The target was a BACON domain-containing protein from Sphingobacteriaceae.

Target sequence: MKKVTRWMALSLAVALIVSVSSCKKDKDSPNGTHKIVYKAEISGGGQISTAIFTNAQGDQTTQTDVNTTTWTSAELTIPESVQVIGFGCSGSGATASSTLKIQIYVDGNLVKENTGTGTILTASTTYSF

Starting minibinder: QSEKEEEFFEKFMERMIRSMRKLEEAEKNGDGELASFYRVLGRLMLDEMEEKFRKYGEKYRKEYEELKRFFYQ

Folding the sequences together gives this model.
Amino acid sequence: MKKVTRWMALSLAVALIVSVSSCKKDKDSPNGTHKIVYKAEISGGGQISTAIFTNAQGDQTTQTDVNTTTWTSAELTIPESVQVIGFGCSGSGATASSTLKIQIYVDGNLVKENTGTGTILTASTTYSF
Amino acid sequence: QSEKEEEFFEKFMERMIRSMRKLEEAEKNGDGELASFYRVLGRLMLDEMEEKFRKYGEKYRKEYEELKRFFYQ
Repeated sequence: MKKVTRWMALSLAVALIVSVSSCKKDKDSPNGTHKIVYKAEISGGGQISTAIFTNAQGDQTTQTDVNTTTWTSAELTIPESVQVIGFGCSGSGATASSTLKIQIYVDGNLVKENTGTGTILTASTTYSF
Repeated sequence: QSEKEEEFFEKFMERMIRSMRKLEEAEKNGDGELASFYRVLGRLMLDEMEEKFRKYGEKYRKEYEELKRFFYQ
């Protein structure tokens, strides 16, 4: 595969655009930022191995060797300029009936959920603001 | 209004280019599972942004289409 070094998007200084007085009670984060929590849970036995998620800088990052049936991220404060976030998990189920449920919470509200089932567990989802 | 959304789309493009680099690094290191994970999530994120691209990202059409080719190959 050829690398194309011209994949540079023009970018301005890192001064984030904050919509001053974007304080809204109909959303839980009024100041142009969002509070994000990612959650995952296996039911029916098994363990989570890897989580991949959008971090506070808007980049995708991974956590490996989770090795639990539940996983919850730290609460992330994500600037308004991050217009889409993603979350995925993988793991193994103890039986064909084992399930992996993943969730994205935005400002305390569940906005996305997805599931996988079986001895090989994966689930991924995204949310746009 | 639309200038702010266009700037946000530019930042999305920058972040997707960095995600492409992480995928390439995973492939270079022989970590096929990690590469696959970045690829799947990258596809989903590009799909999620499709509507905003159509509204605010037209001047980045070539770059956006190249990213799609990269993640969907």

Every structure and every effect on binding described here was computed, and none was measured.

## Candidate 1

R18E+E66L was computed to be highly unfavorable. The binder's Arg18, on helix 1, had formed a salt bridge with target Asp59, while Glu66, on helix 3, rested against target Trp7. Afterwards, no reliable binding arrangement emerged. Putting one acid beside another may have caused repulsion, but the two swaps could not be separated.

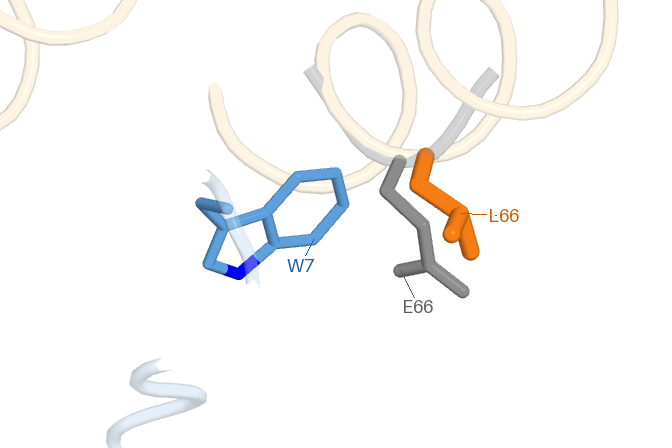
E66L near target Trp7, overlaid on the earlier pose, with the old side chain gray, the new one orange and target residues blue. The close-ups each come from a single predicted structure, whose polar contacts are dashed; the description keeps to bonds found in a majority of the models.

## Candidate 2

With L67T, predicted affinity was lower. Leu67, on binder helix 3, had only grazed target Trp7, and threonine made no lasting contact. So faint an interaction explained little, though threonine's weaker preference for helices may have mattered.

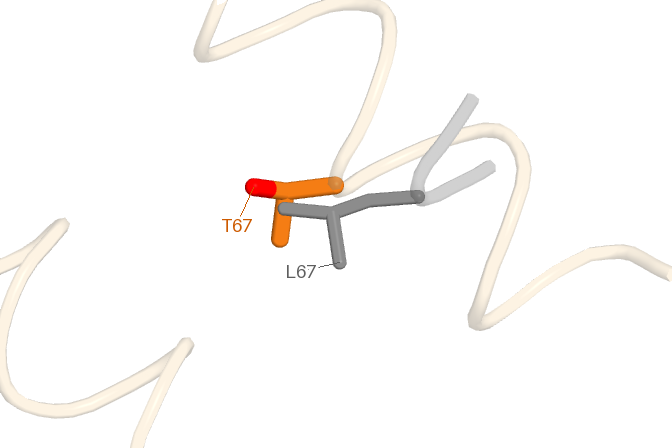
L67T, with no target residue close enough to draw.

## Candidate 3

E5S was predicted to be tolerated. Neither side chain at this helix 1 position engaged the target consistently. Packing appeared elsewhere, around target Leu10 and Ile17, without evident benefit, and the starting design remained the baseline.

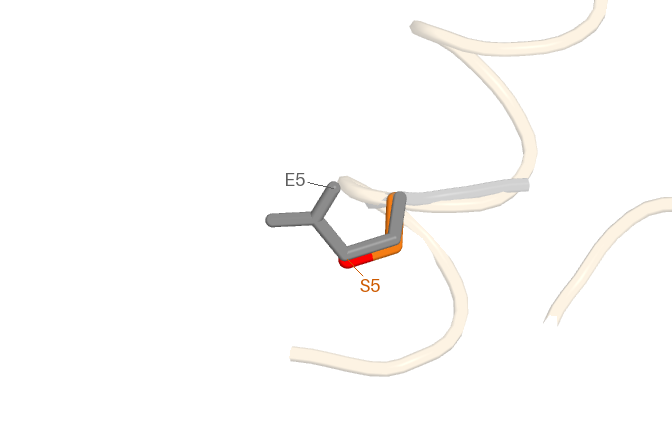
E5S, with the old binder overlaid on the new pose and no target residue in range.

## Candidate 4

F8S was predicted to be severely damaging. On binder helix 1, Phe8 had lain against the target's loop residues Glu80, Ser81 and Gln83. With serine, the complex could no longer be placed with confidence. The broad ring probably supplied an anchoring surface that a small polar side chain could not.

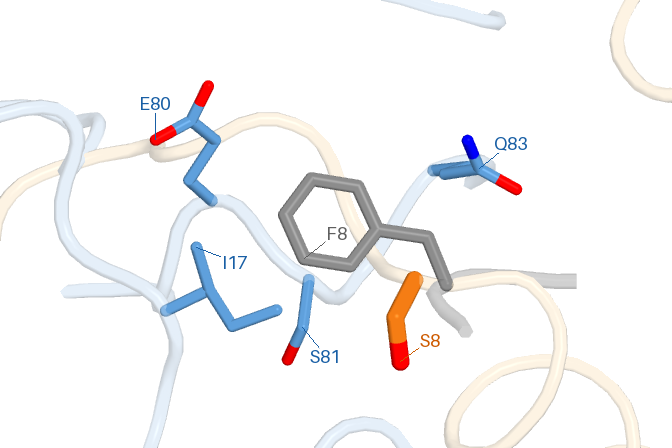
F8S overlaid on the earlier pose, beside target Ile17, Glu80, Ser81 and Gln83.

## Candidate 5

M49I+E63D was inferior by the score. On binder helix 2, isoleucine touched target Val84 just as methionine had, while position 63 stayed clear of the target. The binder shifted, however, and its Phe8 lost target Glu80 and Ser81. That loss may have outweighed new hydrogen bonds from binder Arg15 and Tyr38.

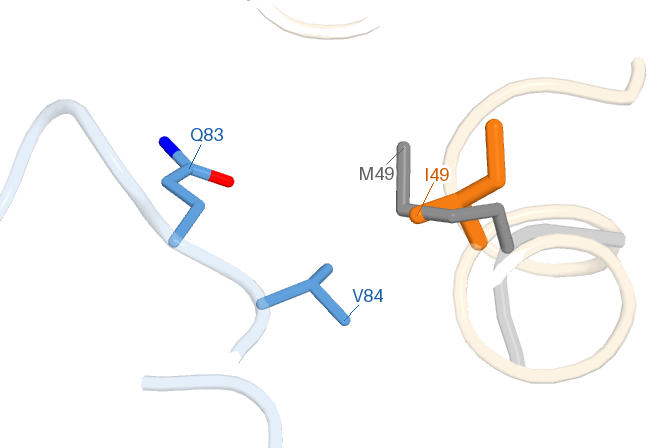
M49I beside target Gln83 and Val84.

## Candidate 6

Predicted affinity was lower for E7Q+L34F. Binder position 7 had no regular partner before or after. On helix 2, phenylalanine pressed against target Thr62, which leucine had merely brushed, and the pose moved. The bulkier ring may have displaced the helix, although its effect was not isolated.

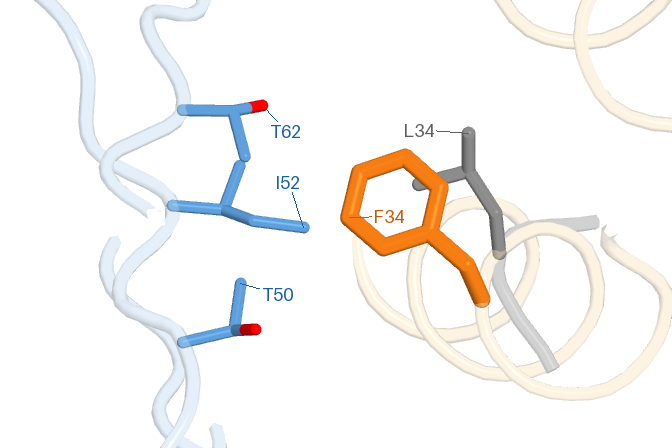
L34F beside target Thr50, Ile52 and Thr62.

## Candidate 7

R18L+L44E was computed to be unfavorable. The binder's Leu18 still touched target Asp59 but could not form a salt bridge. On helix 2, Glu44 replaced leucine's packing against target Ser124 with a hydrogen bond. Either the lost charge pair or the cost of partly burying an acid could have been responsible.

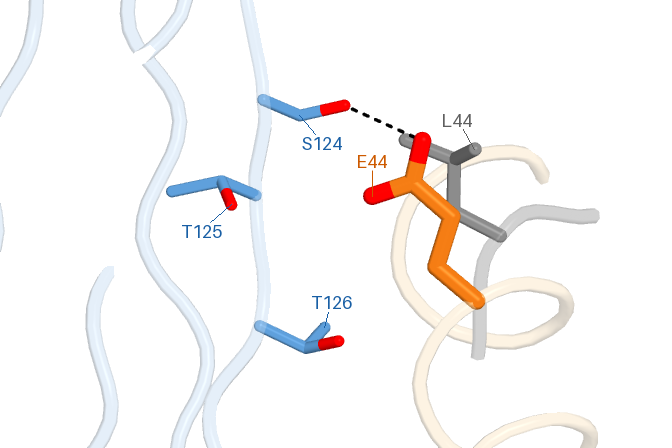
L44E beside target Ser124, Thr125 and Thr126.

## Candidate 8

F8Y+S19Q was predicted to be advantageous and became the baseline. The binder's Tyr8 kept the ring contacts with target Glu80, Ser81 and Gln83, adding a hydroxyl plausibly suited to that polar loop. Gln19, like serine before it, only skimmed target Gln60. As the pose adjusted, binder Arg15 exchanged a hydrogen bond to the backbone of target Gln57 for bonds to the backbones of Gly58 and Val84. Neither swap could claim the gain alone.

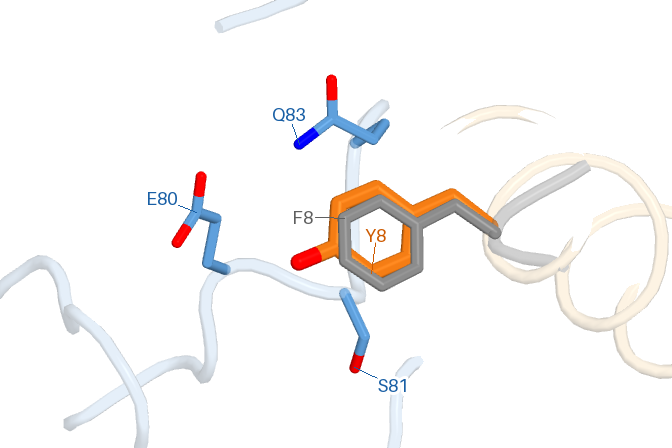
F8Y near target Glu80, Ser81 and Gln83, with the old binder overlaid on the new pose.

## Candidate 9

Y8F+K11R gave lower predicted affinity than the new baseline. The restored Phe8 reached target Ser81 and Gln83 but not Glu80, and Arg11 lost lysine's light touch on Ser81. The binder moved, also breaking the salt bridge from its Lys4 to target Glu80. This fitted a preference for tyrosine, though the second swap left room for doubt.

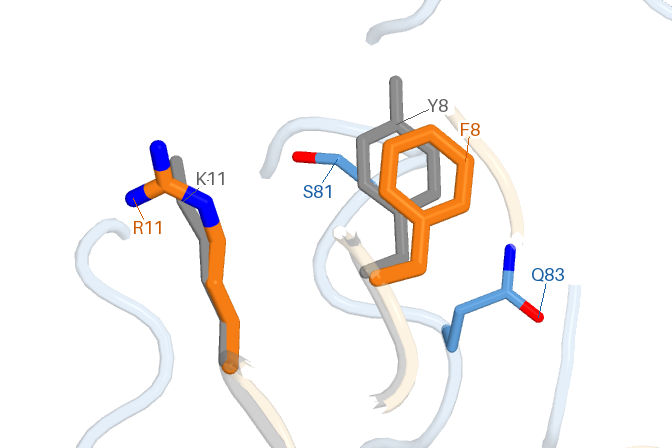
Y8F+K11R near target Ser81 and Gln83, with the old binder overlaid on the new pose.

## Candidate 10

M20L+R21Y left predicted affinity essentially unchanged. On binder helix 1, position 20 moved from target Leu10 to Trp7, and Tyr21 joined it where arginine had found no partner. Binder Leu44 meanwhile lost target Thr126. The extra nonpolar contact brought no net benefit, and the swaps were not kept.

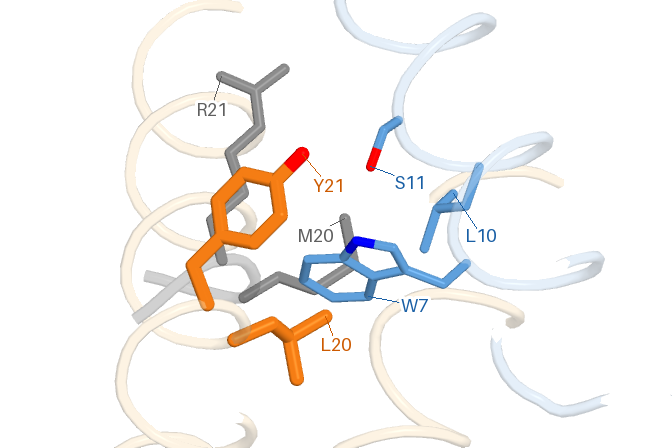
M20L+R21Y beside target Trp7, Leu10 and Ser11.

## Candidate 11

By the score, E14K+F70K was inferior to the baseline. Neither binder position, on helices 1 and 3 respectively, held a persistent target contact before or after. The pose shifted and binder Tyr38 gained a hydrogen bond to target Thr62, so the contacts did not explain the decline.

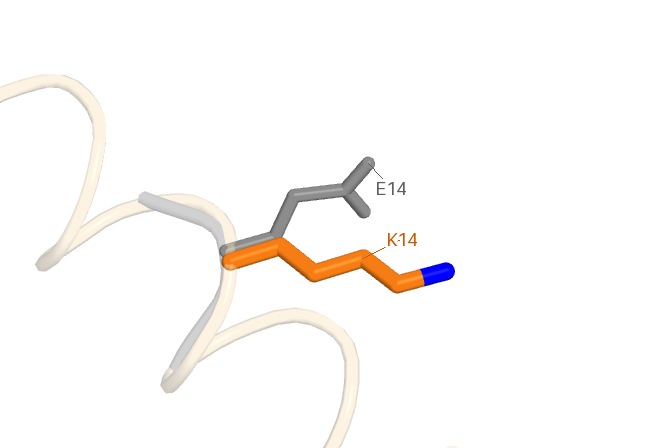
E14K, with the old binder overlaid on the new pose and no target residue nearby.

## Candidate 12

R18H+E66A was computed to be neutral and was not adopted. The binder's His18 scarcely reached target Asp59, giving up the salt bridge, and position 66 was out of contact either way. Binder Tyr8 lost target Glu80 and Ser81, but its backbone bonded to Gln83, against which binder Phe12 now packed. Such rearrangements may have compensated, suggesting that the bridge was not indispensable.

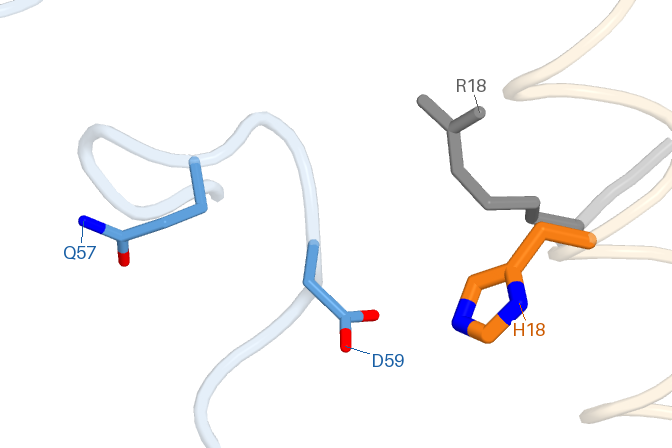
R18H beside target Gln57 and Asp59.

## Candidate 13

Predicted affinity was far lower with R18Y+F70L. The binder's Tyr18 traded the salt bridge for glancing contacts with target Asp59 and Gln60, while position 70 remained unengaged. The pose changed, separating binder Leu44 from target Thr126 and binder Met49 from target Gln83. Since the histidine candidate had survived losing the bridge, tyrosine's bulk or the helix 3 swap probably contributed.

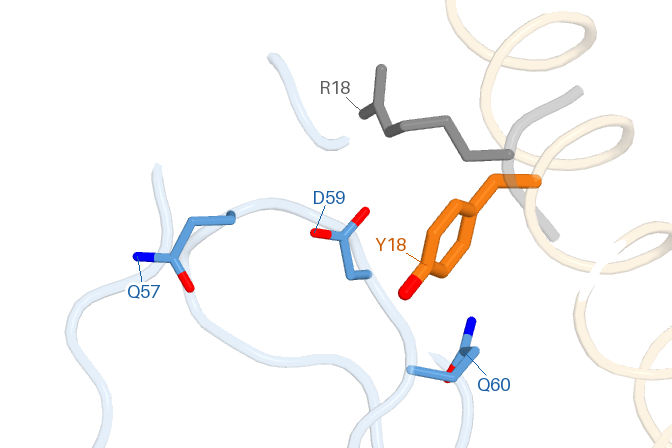
R18Y beside target Gln57, Asp59 and Gln60.

## Candidate 14

L44Q was predicted to be tolerated, and the baseline stood. The binder's Leu44 had packed against the target's strand residues Ser124 and Thr126, whereas glutamine hydrogen-bonded to Ser124. On this hydroxyl-rich surface, a polar bond appeared to be an even trade for nonpolar packing.

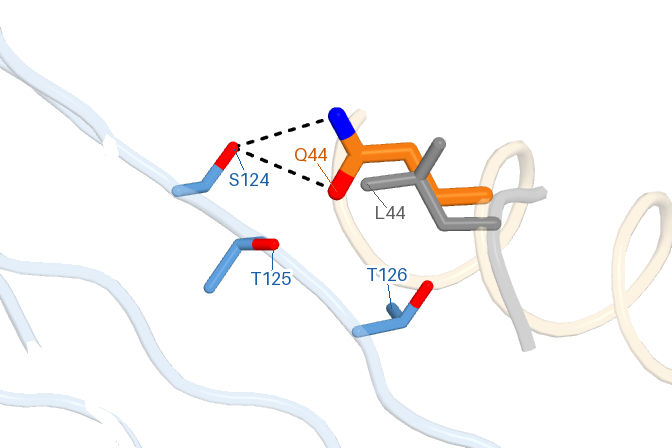
L44Q beside target Ser124, Thr125 and Thr126.

## Candidate 15

F37L+L44Q was computed to be favorable, and both swaps entered the baseline. On binder helix 2, Leu37 kept phenylalanine's contacts with target Ile52, Gly88 and Cys89, and exchanged Ser90 for Thr50. Gln44 both bonded to and packed against target Ser124. Nearby, binder Glu33 engaged target Ser49 and Ser90, and binder Leu34 reached target Ile52.

Because L44Q alone had been neutral, the gain pointed to F37L, by itself or in cooperation with glutamine. The smaller side chain may have let the helix settle more snugly onto the strands.

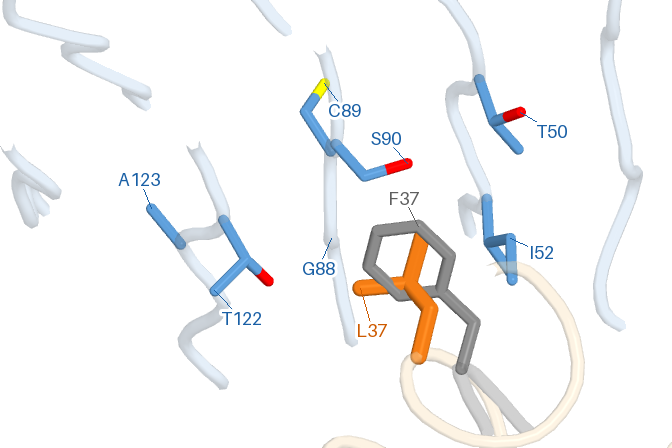
F37L among target residues including Thr50, Ile52, Gly88, Cys89 and Ser90.

## Candidate 16

With E48A, predicted affinity was higher, and the swap was kept. Glu48, on binder helix 2, had packed against target Val84, Thr126 and Ser128 and hydrogen-bonded to the latter two. Alanine retained only a bond from its backbone to Ser128, and some packing elsewhere disappeared, while binder Gln44 gained a bond to the backbone of target Thr125. Perhaps glutamate's bonds had never repaid the cost of drawing its charge out of water.

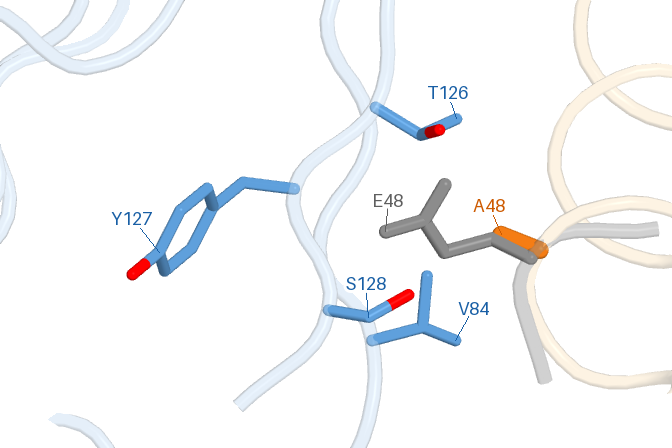
E48A beside target Val84, Thr126, Tyr127 and Ser128.

## The design and its target

The best design was that of candidate 16. It carried F8Y+S19Q+F37L+L44Q+E48A and was far superior to the start by the score, with a confidently predicted interface.

Final minibinder: QSEKEEEYFEKFMERMIRQMRKLEEAEKNGDGELASLYRVLGRQMLDAMEEKFRKYGEKYRKEYEELKRFFYQ

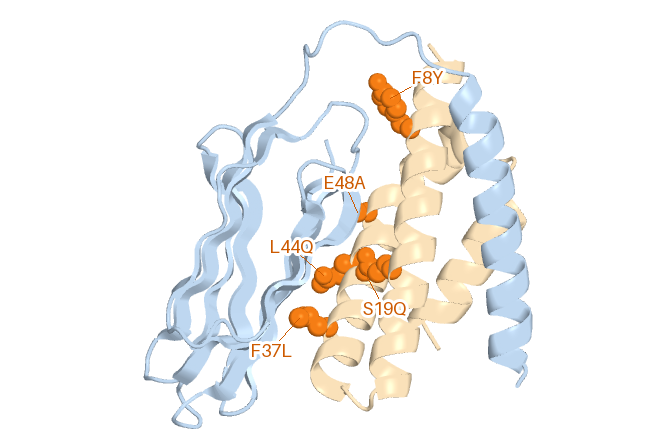
The whole final complex, with the target pale blue, the binder pale orange and side chains that differ from the start as orange spheres.

On binder helix 1, the predictions favored an aromatic residue at position 8, probably best as tyrosine, against the target's Glu80, Ser81 and Gln83. Binder Lys4 and Arg18 paired with target Glu80 and Asp59, while binder Arg15 and Lys22 bonded to the target's backbone. Arginine was the safest choice at 18, although a candidate with histidine held level.

On helix 2, the modelled interface relied on binder Leu34, Leu37, Tyr38 and Leu41 around target Ile52, with binder Met45 and Met49 packing farther along. The predictions favored leucine over phenylalanine at 37, accepted neutral, polar glutamine at 44, and preferred small, uncharged alanine to glutamate at 48.

They argued against serine at binder position 8 and threonine at 67. More tentatively, since these came in paired swaps, they discouraged glutamate, leucine or tyrosine at 18, phenylalanine at 34, glutamate at 44 and isoleucine at 49. Added packing around target Trp7, Leu10 and Ile17 brought no predicted reward, and a close fit to the target's strands seemed to matter more than extra contacts.